Mutating a minibinder against an MPN domain-containing protein

A methionine, long, flexible and oily, lies near the end of a helix in our target, an MPN domain-containing protein from Gammaproteobacteria. Around it are more nonpolar side chains and a few charged ones. We approach this site with a 90-residue minibinder. Every structure and binding effect here is computed, and none is measured.

The target: MRKLANRRLIGAVVSKKRKSVLKLENTIDAGKSVLDSSGFREVANCGLSSATANLEDLGKSRISTWPRSERPREKLCKYGEASLSDAELLALFVGNGIRGMTAIDISRHMLTSNDGLRAVLALGRDEFCAQTGVGEATFALLQAALELSRRHLREKLERADALSSPQTCRDYLSLELRDKRYECFHALFLDSKHRVIRSRELFRGTIDHTSVPIREVVVEALKHNAAAMIVAHNHPSGNPEPSAADKQLTARLLEALSMVGVKLLDHFVVGDGELVSFAERDLLS

The starting binder: DDEDEEELEEFLDDLEREFLREADDSDDPYQPGRPGVWQALRFAVENDIDPDLVLNRFLNRLSDRGYEDVADELRDFLRDRFGFDVEDDN

Backbone model:
């Protein structure tokens, strides 16, 4: 039974929008010029001060006074992105701090308040913008970066056999599905060389819906002239274990698609950090 | 619109004719996935026509030609396995 009831009511985050303190990366100053004022306008629409922290006005703890190797942007450029903590990575997107808090301070607060990086990245716009020191500009940058990552993975799947790079397919589906707060059914339509022709969300369910209309899946497969398919859905609960209904649906899909000459290669269930593959579990029959 | 309807009926005429020829040569007229059904479905999808409509017209033609048992079995199969709305309304 799929449940939207497990979705929490959100929007209760009441934190002040921000103060203009930046203590992050200051080689550039980092804050202001790193992402440039355009990415960090901290537009007042989120209740944030339009004042970007003026580094001279903030005084002594600003990131511009740190050794260059400790400033996030310089650290990334010199030692690579894997050298940064989650807070340092987020600080690159936050850019400027507010009075009393550097961009790293803001980022640490977000990570602590939301119990980790994934939870921060999963926040909706209103929830994210209600946090101190961030607004729509920062939200938009983070969502754009996630979308670029999904498109990068999709292009890899479009250019090469999806089966020869199964981790790319898993990574793409995880980025596409795992943080959705509703259950959805997603399909990758593949050509005869198993390259992805199209990636689509086909069905968005409520808790009380028990099945994907097989008719619609078959029609979509024929519409895209697919030779094969990979399907996936998420469990908002975070538990990727297939239900009995999931197994029954998959068996019906496999049979129906095979009769129209479309091979169902796998069905993934996307949970909170793991995916379960029907093929790996010997459940595709 | 009249031209689209005429094209559909010509397609169905050809499809019926091909089925009748194959039925004469076959010992298994009830095999699911018979080419006629899938050709009808592809035609509907390719021309953006309601698949239920095209499938129903094909199956009704089979019934009219004396293959009602085959048509009924195909209707049951299409409803049970795929969920197409292929009930004979008459």
């Amino acid at each position: 039974m799929r449940k939207l009831a497990n979705r929490r009511l959100i929007g209760a985050v009441v934190s002040k929008k921000r103060k203009s303190v930046l203590k992050l990366e200051n080689t550039i100053d980092a804050g202001k010029s790193v992402l440039d004022s355009s990415g960090f306008r901290e537009v007042a629409n989120c209740g944030l001060s339009s004042a970007t922290a003026n580094l001279e006005d903030l005084g002594k703890s600003r990131i511009s006074t740190w050794p260059r190797s400790e400033r996030p942007r310089e650290k990334l450029c010199k030692y690579g992105e894997a050298s940064l903590s989650d807070a340092e990575l987020l600080a690159l997107f936050v850019g400027n701090g507010i009075r009393g808090m550097t961009a790293i301070d803001i980022s640490r607060h977000m990570l602590t308040s939301n119990d980790g990086l994934r939870a921060v990245l999963a926040l909706g716009r209103d929830e994210f913008c209600a946090q101190t020191g961030v607004g729509e500009a920062t939200f938009a940058l983070l969502q754009a970066a996630l979308e670029l990552s999904r498109r990068h993975l999709r292009e890899k799947l479009e250019r090469a056999d999806a089966l020869s790079s199964p981790q790319t397919c898993r990574d793409y589906l995880s980025l596409e599905l795992r943080d959705k707060r509703y259950e959805c059914f997603h399909a990758l339509f593949l050509d005869s060389k198993h390259r992805v022709i199209r990636s689509r969300e086909l069905f968005r369910g409520t808790i009380d819906h028990t099945s994907v209309p097989i008719r619609e899946v078959v029609v979509e497969a024929l519409k895209h002239n697919a030779a094969a398919m990979i399907v996936a859905h998420n469990h908002p609960s975070g538990n990727p274990e297939p239900s009995a209904a999931d197994k029954q649906l998959t068996a019906r899909l496999l049979e129906a698609l095979s009769m129209v000459g479309v091979k169902l290669l796998d069905h993934f269930v996307v949970g909170d950090g793991e995916l379960v593959s029907f093929a790996e579990r010997d459940l595709l029959s | 619109d009249d031209e689209d309807e005429e094209e559909l009926e010509e397609f169905l005429d050809d499809l019926e004719r091909e089925f009748l020829r194959e039925a004469d040569d076959s010992d298994d007229p009830y095999q699911p996935g018979r080419p006629g059904v899938w050709q009808a479905l592809r035609f509907a999808v390719e021309n953006d026509i309601d698949p239920d409509l095209v499938l129903n017209r094909f199956l009704n033609r089979l019934s009219d030609r004396g293959y009602e048992d085959v048509a009924d079995e195909l209707r049951d199969f299409l409803r049970d396995r795929f969920g197409f709305d292929v009930e004979d309304d008459n």

That methionine is the target's M259. Each trial mutates the baseline, meaning the best binder so far.

1. The binder's L59, in helix 3, has no steady contact with the target. Would you expect L59F to loosen the binder's hold? Yes, the predicted hold is far looser. F59 makes no steady contact either, so the interface offers no explanation. Perhaps the bulkier ring disturbs the binder's own packing.

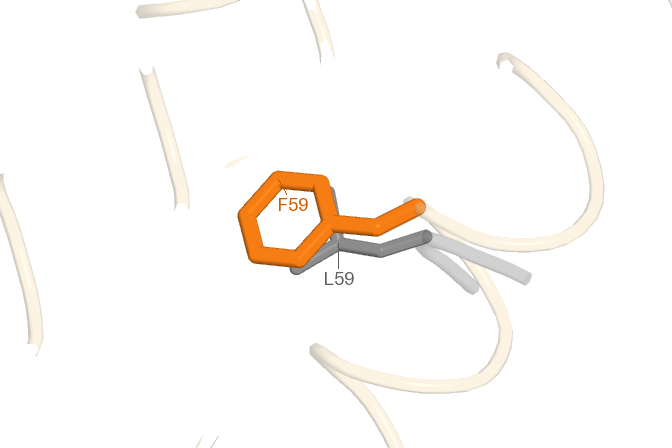
L59F, with no target residue close enough to draw; close-ups show old side chains in gray, new ones in orange and target residues in blue. The close-ups each come from a single predicted structure, whose polar contacts are dashed; the text follows the consensus of the predictions, so the two can differ.

2. The binder's E46, in helix 2, also lacks a steady target contact. If the E46A variant were built, would it beat the baseline? Most likely, yes, and E46A enters the baseline. A46 gains no contact, so the cause is uncertain. Alanine favors helices and removes a charge from a very acidic binder, and either effect might help.

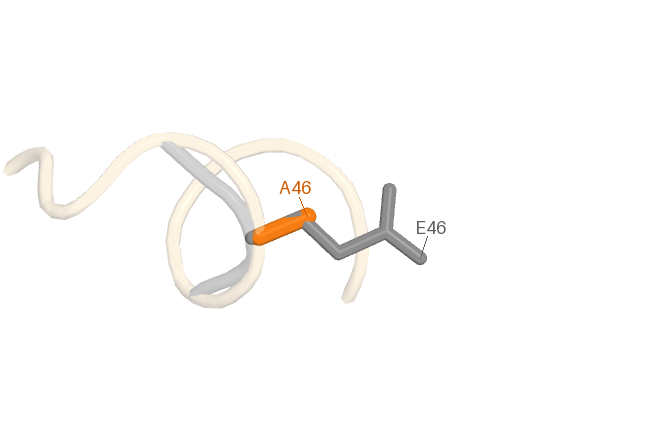
E46A, with the old binder laid onto the new pose and no target residue close enough to draw.

3. Suppose R81Y were introduced in helix 4, where the binder's arginine forms a salt bridge with the target's E255. What would happen to binding? It would probably weaken. Y81 hydrogen-bonds to E255 and rests against both it and M259, but a neutral ring apparently cannot make up for the lost charge pair.

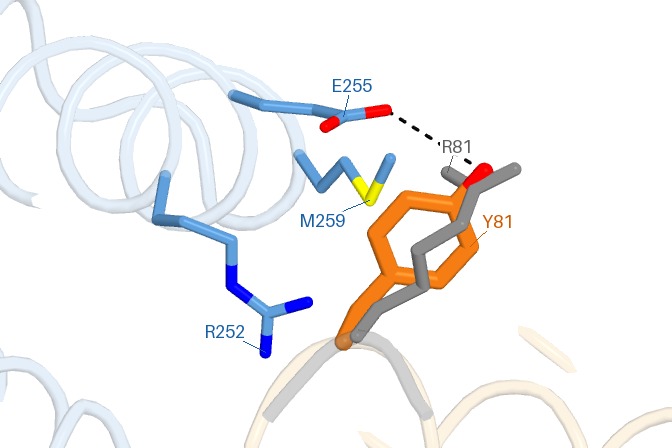
R81Y with the target's R252, E255 and M259.

4. Neither the binder's first residue, D1, nor E7 in helix 1 touches the target steadily. Would D1E+E7Q be worth keeping? Not especially; predicted binding barely changes, and the baseline stands. The replacements are chemically mild and form no lasting contact.

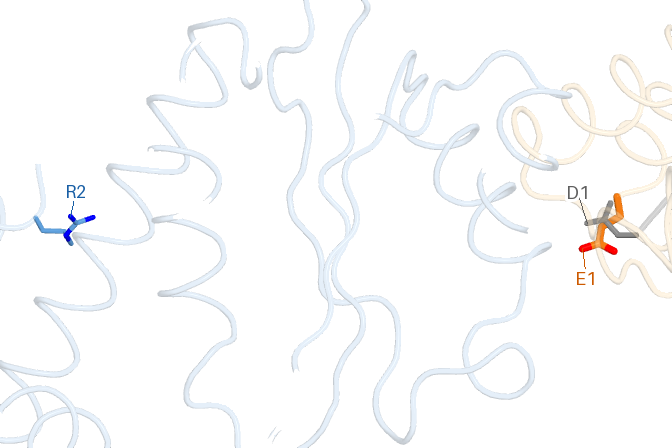
D1E with the target's R2.

5. How would you rate D4S+E7K, which replaces two acidic residues of helix 1 that have no regular partner on the target? Neutral, most likely, so we leave it behind. S4 and K7 find no partner either, which suggests that charge here matters little.

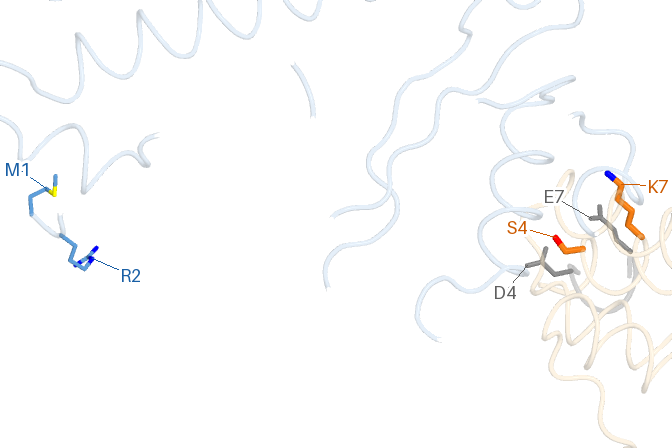
D4S+E7K with the target's M1 and R2.

6. The binder's D4 and I49, the latter in the loop after helix 2, make no steady target contacts. Would you expect D4Y+I49P to loosen the hold? Yes, the prediction is far worse, and the binder no longer settles into a reliable position. Proline restricts the backbone and might distort the loop whose D50 pairs with the target's R215, but we cannot separate its effect from the tyrosine's.

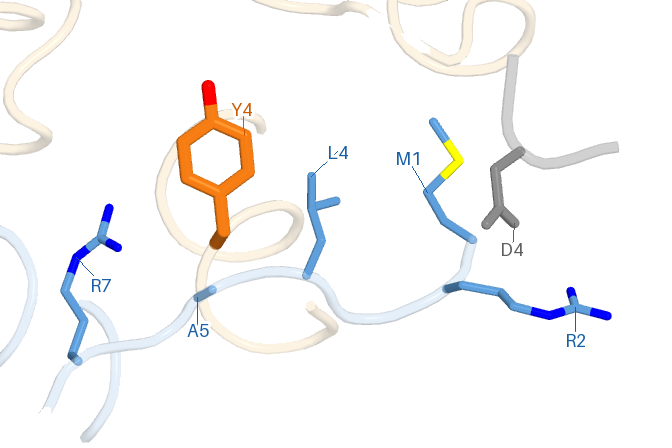
D4Y, with the variant laid onto the earlier design's pose, and the target's M1, R2, L4, A5 and R7.

7. The binder's W38, in helix 2, lies against the target's M259 and V260. Its F82, in helix 4, meets V218, A256 and M259 and makes a backbone-to-backbone hydrogen bond with R215. Would a W38N+F82M variant beat the baseline? Most likely, yes, and both mutations are carried forward. N38 still touches V260 and now hydrogen-bonds to its backbone, while M82 keeps all the phenylalanine's partners. The binder shifts: its R34 and V37 reach M259 and its F77 reaches E255, while its L41 leaves the target's L222. Smaller side chains may let it seat more comfortably, though neither mutation can be credited alone.

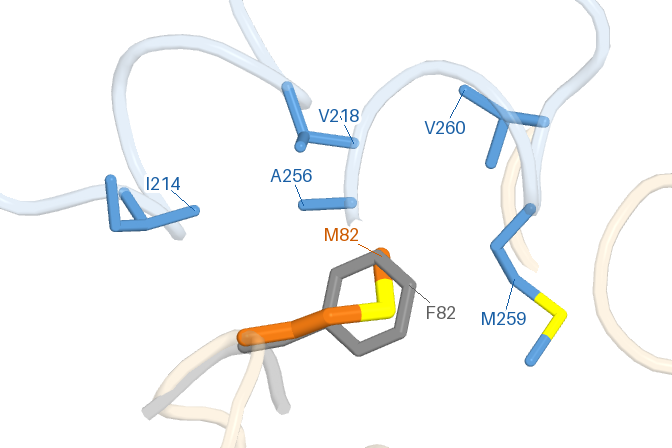
F82M with the target's I214, V218, A256, M259 and V260.

8. Suppose D85H were introduced in the binder's final loop, where the aspartate has no steady target contact. What would happen to binding? Probably little at all, and the baseline stays. H85 only grazes the target's R215, seemingly too lightly to matter.

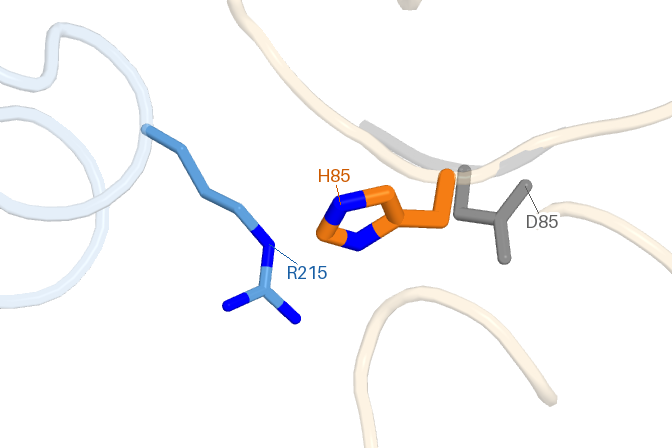
D85H with the target's R215.

9. In helix 2, the binder's N38 touches the target's V260 and bonds to its backbone, while V45 sits against L222 and K223. Would N38I+V45W be worth keeping? No, predicted binding declines sharply. I38 still touches V260 but cannot make the side-chain hydrogen bond, and W45 retains only K223. The binder's R42 also loses its bond to V260, and its D50 loses the salt bridge to R215. New bonds from the binder's R34 to the backbone of S258 and M259, and L41's return to L222, evidently do not compensate. Lost polarity at 38, extra bulk at 45, or both could be responsible.

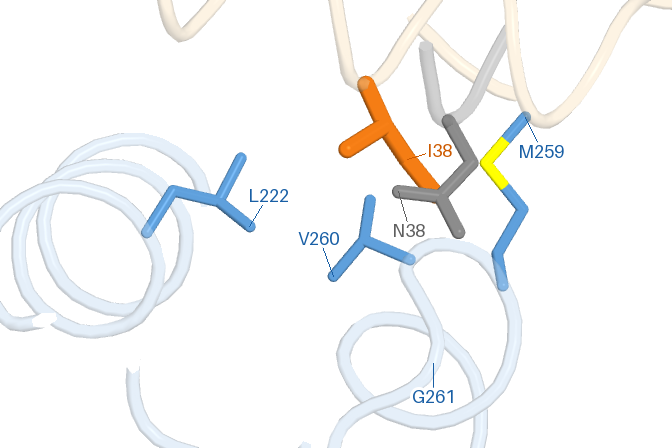
N38I with the target's L222, M259, V260 and G261.

10. How would you rate D48E, at a binder loop position with no lasting target contact? Neutral, most likely, and it is not retained. Glutamate keeps the charge and adds a little length, but still engages nothing on the target.

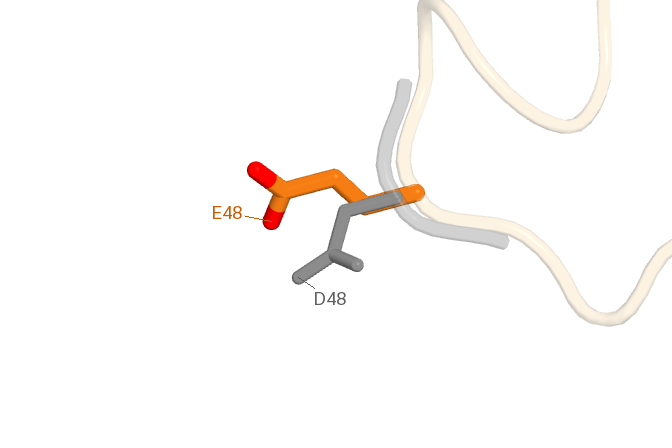
D48E, with no target residue near enough to show.

11. The binder's R42, in helix 2, leans on the target's L222 and hydrogen-bonds to the backbone of V260. Would you expect R42E to loosen the hold? Yes, it loosens in the prediction. E42 merely brushes L222, and the hydrogen bond is gone. Arginine can lay its long stem along a leucine while donating to a backbone carbonyl; glutamate is shorter and cannot donate, which plausibly explains the loss.

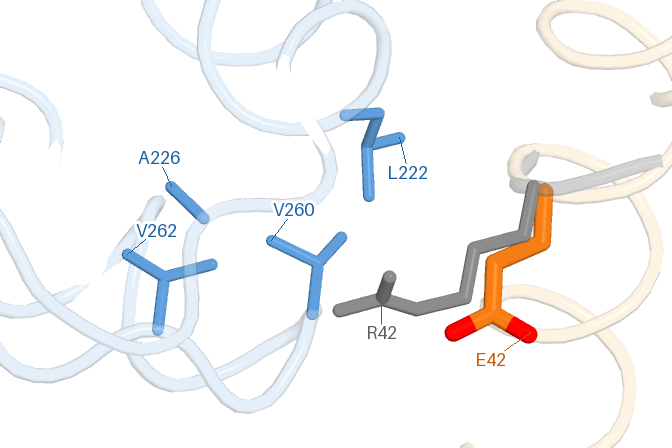
R42E with the target's L222, A226, V260 and V262.

12. Take the binder's E7 again, still without a steady target contact. Would an E7A variant beat the baseline? Probably not; they would be even, so the glutamate stays. A7 finds no contact, and like glutamine and lysine before it, it suggests a tolerant position.

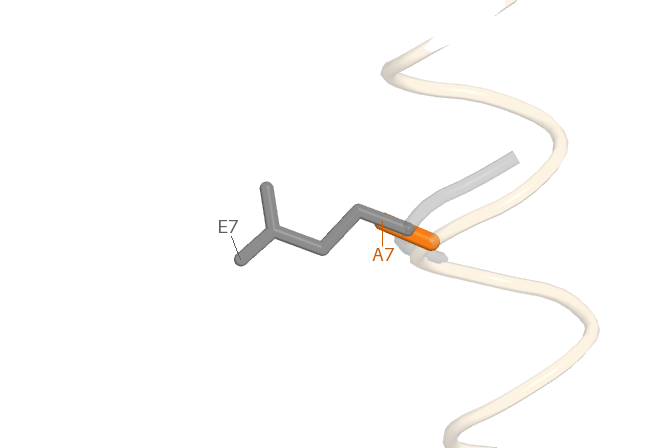
E7A, with no target residue within drawing range.

13. The binder's P51, in helix 3, lightly touches the target's R215 and V219, while L78 in helix 4 has no steady target contact. Suppose P51L+L78V were introduced. What would happen to binding? Probably little change, and we keep neither. L51 skims only V219, and V78 gains nothing. The salt bridge from the binder's D50 to R215 disappears, so that pair may be dispensable, perhaps because the binder's D52 also serves R215.

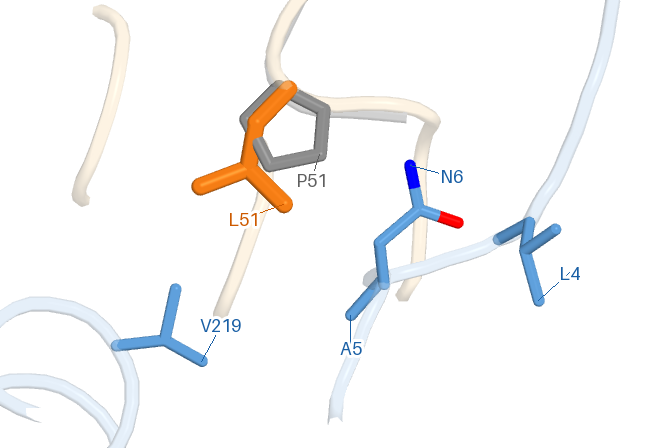
P51L, with the old binder laid onto the new pose, and the target's L4, A5, N6 and V219.

14. The binder's N47, in helix 2, has no regular target partner. Would N47E be worth keeping? Not especially; modelled binding hardly moves. E47 has no partner either, so the added charge seems to go unused.

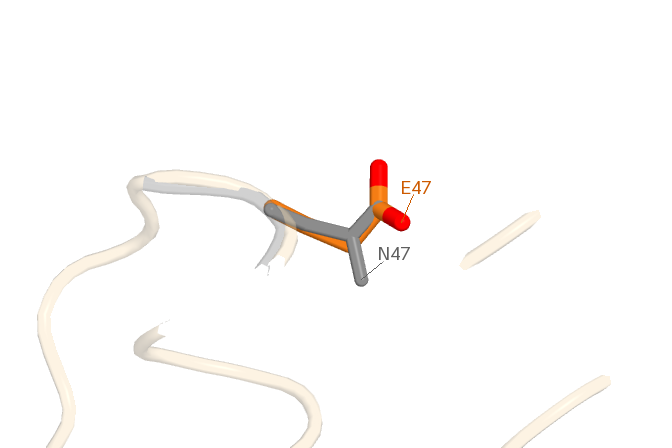
N47E, with no target residue close enough to appear.

15. How would you rate F77Y in helix 4, where the binder's ring rests on the target's E255 and M259? Neutral, most likely, so the phenylalanine remains. Y77 keeps both contacts and adds a hydrogen bond to the backbone of E255. That bond may only repay the cost of taking the hydroxyl out of water.

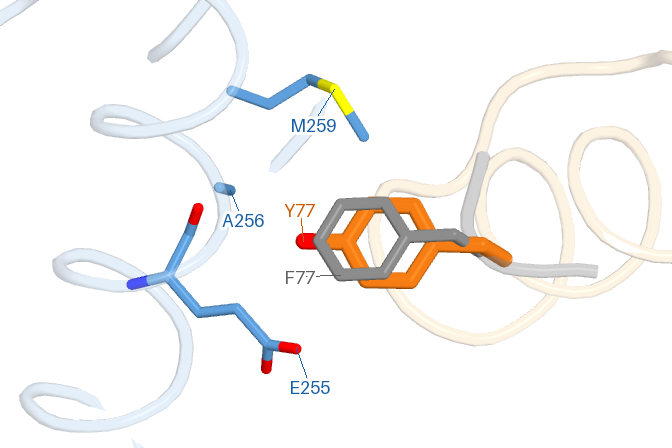
F77Y with the target's E255, A256 and M259.

16. In helix 4, the binder's L74 has no steady target contact, while M82 nestles against the target's V218, A256 and M259 and bonds to R215 through the backbone. Would you expect L74Q+M82Q to loosen the hold? Yes, the predicted loss is large. Q82 keeps the backbone bond and A256 but gives up V218 and M259, and Q74 gains no contact. The binder's R34 leaves M259 as its L78 arrives there. A polar amide probably suits this oily patch poorly, though L74Q might also destabilize the binder's core.

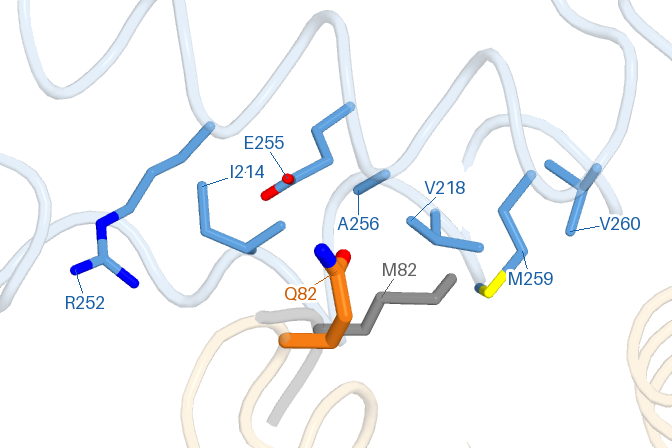
M82Q with the target's I214, V218, R252, E255, A256, M259 and V260.

The best design overall is the baseline from trial 7, carrying W38N+E46A+F82M. It is predicted to bind better than the start, and its interface is modelled with confidence.

Its sequence: DDEDEEELEEFLDDLEREFLREADDSDDPYQPGRPGVNQALRFAVANDIDPDLVLNRFLNRLSDRGYEDVADELRDFLRDRMGFDVEDDN

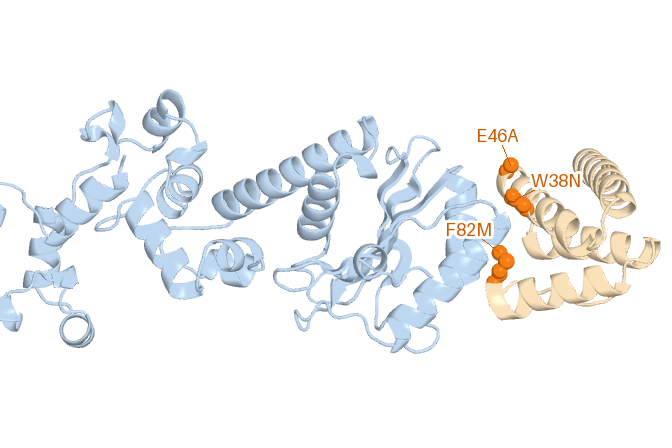
The final complex, with the target in pale blue, the binder in pale orange and side chains that differ from the start as orange spheres.

So what does this target want? The predictions favor covering its M259 and the neighboring V218 and A256 with nonpolar groups: methionine at binder position 82, an aromatic ring at 77, and support from V37 and the stem of R34. At the target's V260 backbone they favor hydrogen-bond donors, arginine at 42 and asparagine at 38, although the evidence for N38 and M82 comes only from paired mutations. A compact valine at 45 appears to suit the target's L222 and K223.

Around the rim, the predictions favor the binder's R81 opposite the target's E255. The target's R215 is met by the binder's F84 and the acidic D50 and D52, though the D50 bridge appears expendable. Away from the interface, alanine is preferred to glutamate at 46.

They argue against giving up the arginines at 42 and 81, against phenylalanine at 59, and against the pairs D4Y+I49P, N38I+V45W and L74Q+M82Q. An extra contact need not improve predicted binding, and a residue with no steady target contact can still matter greatly.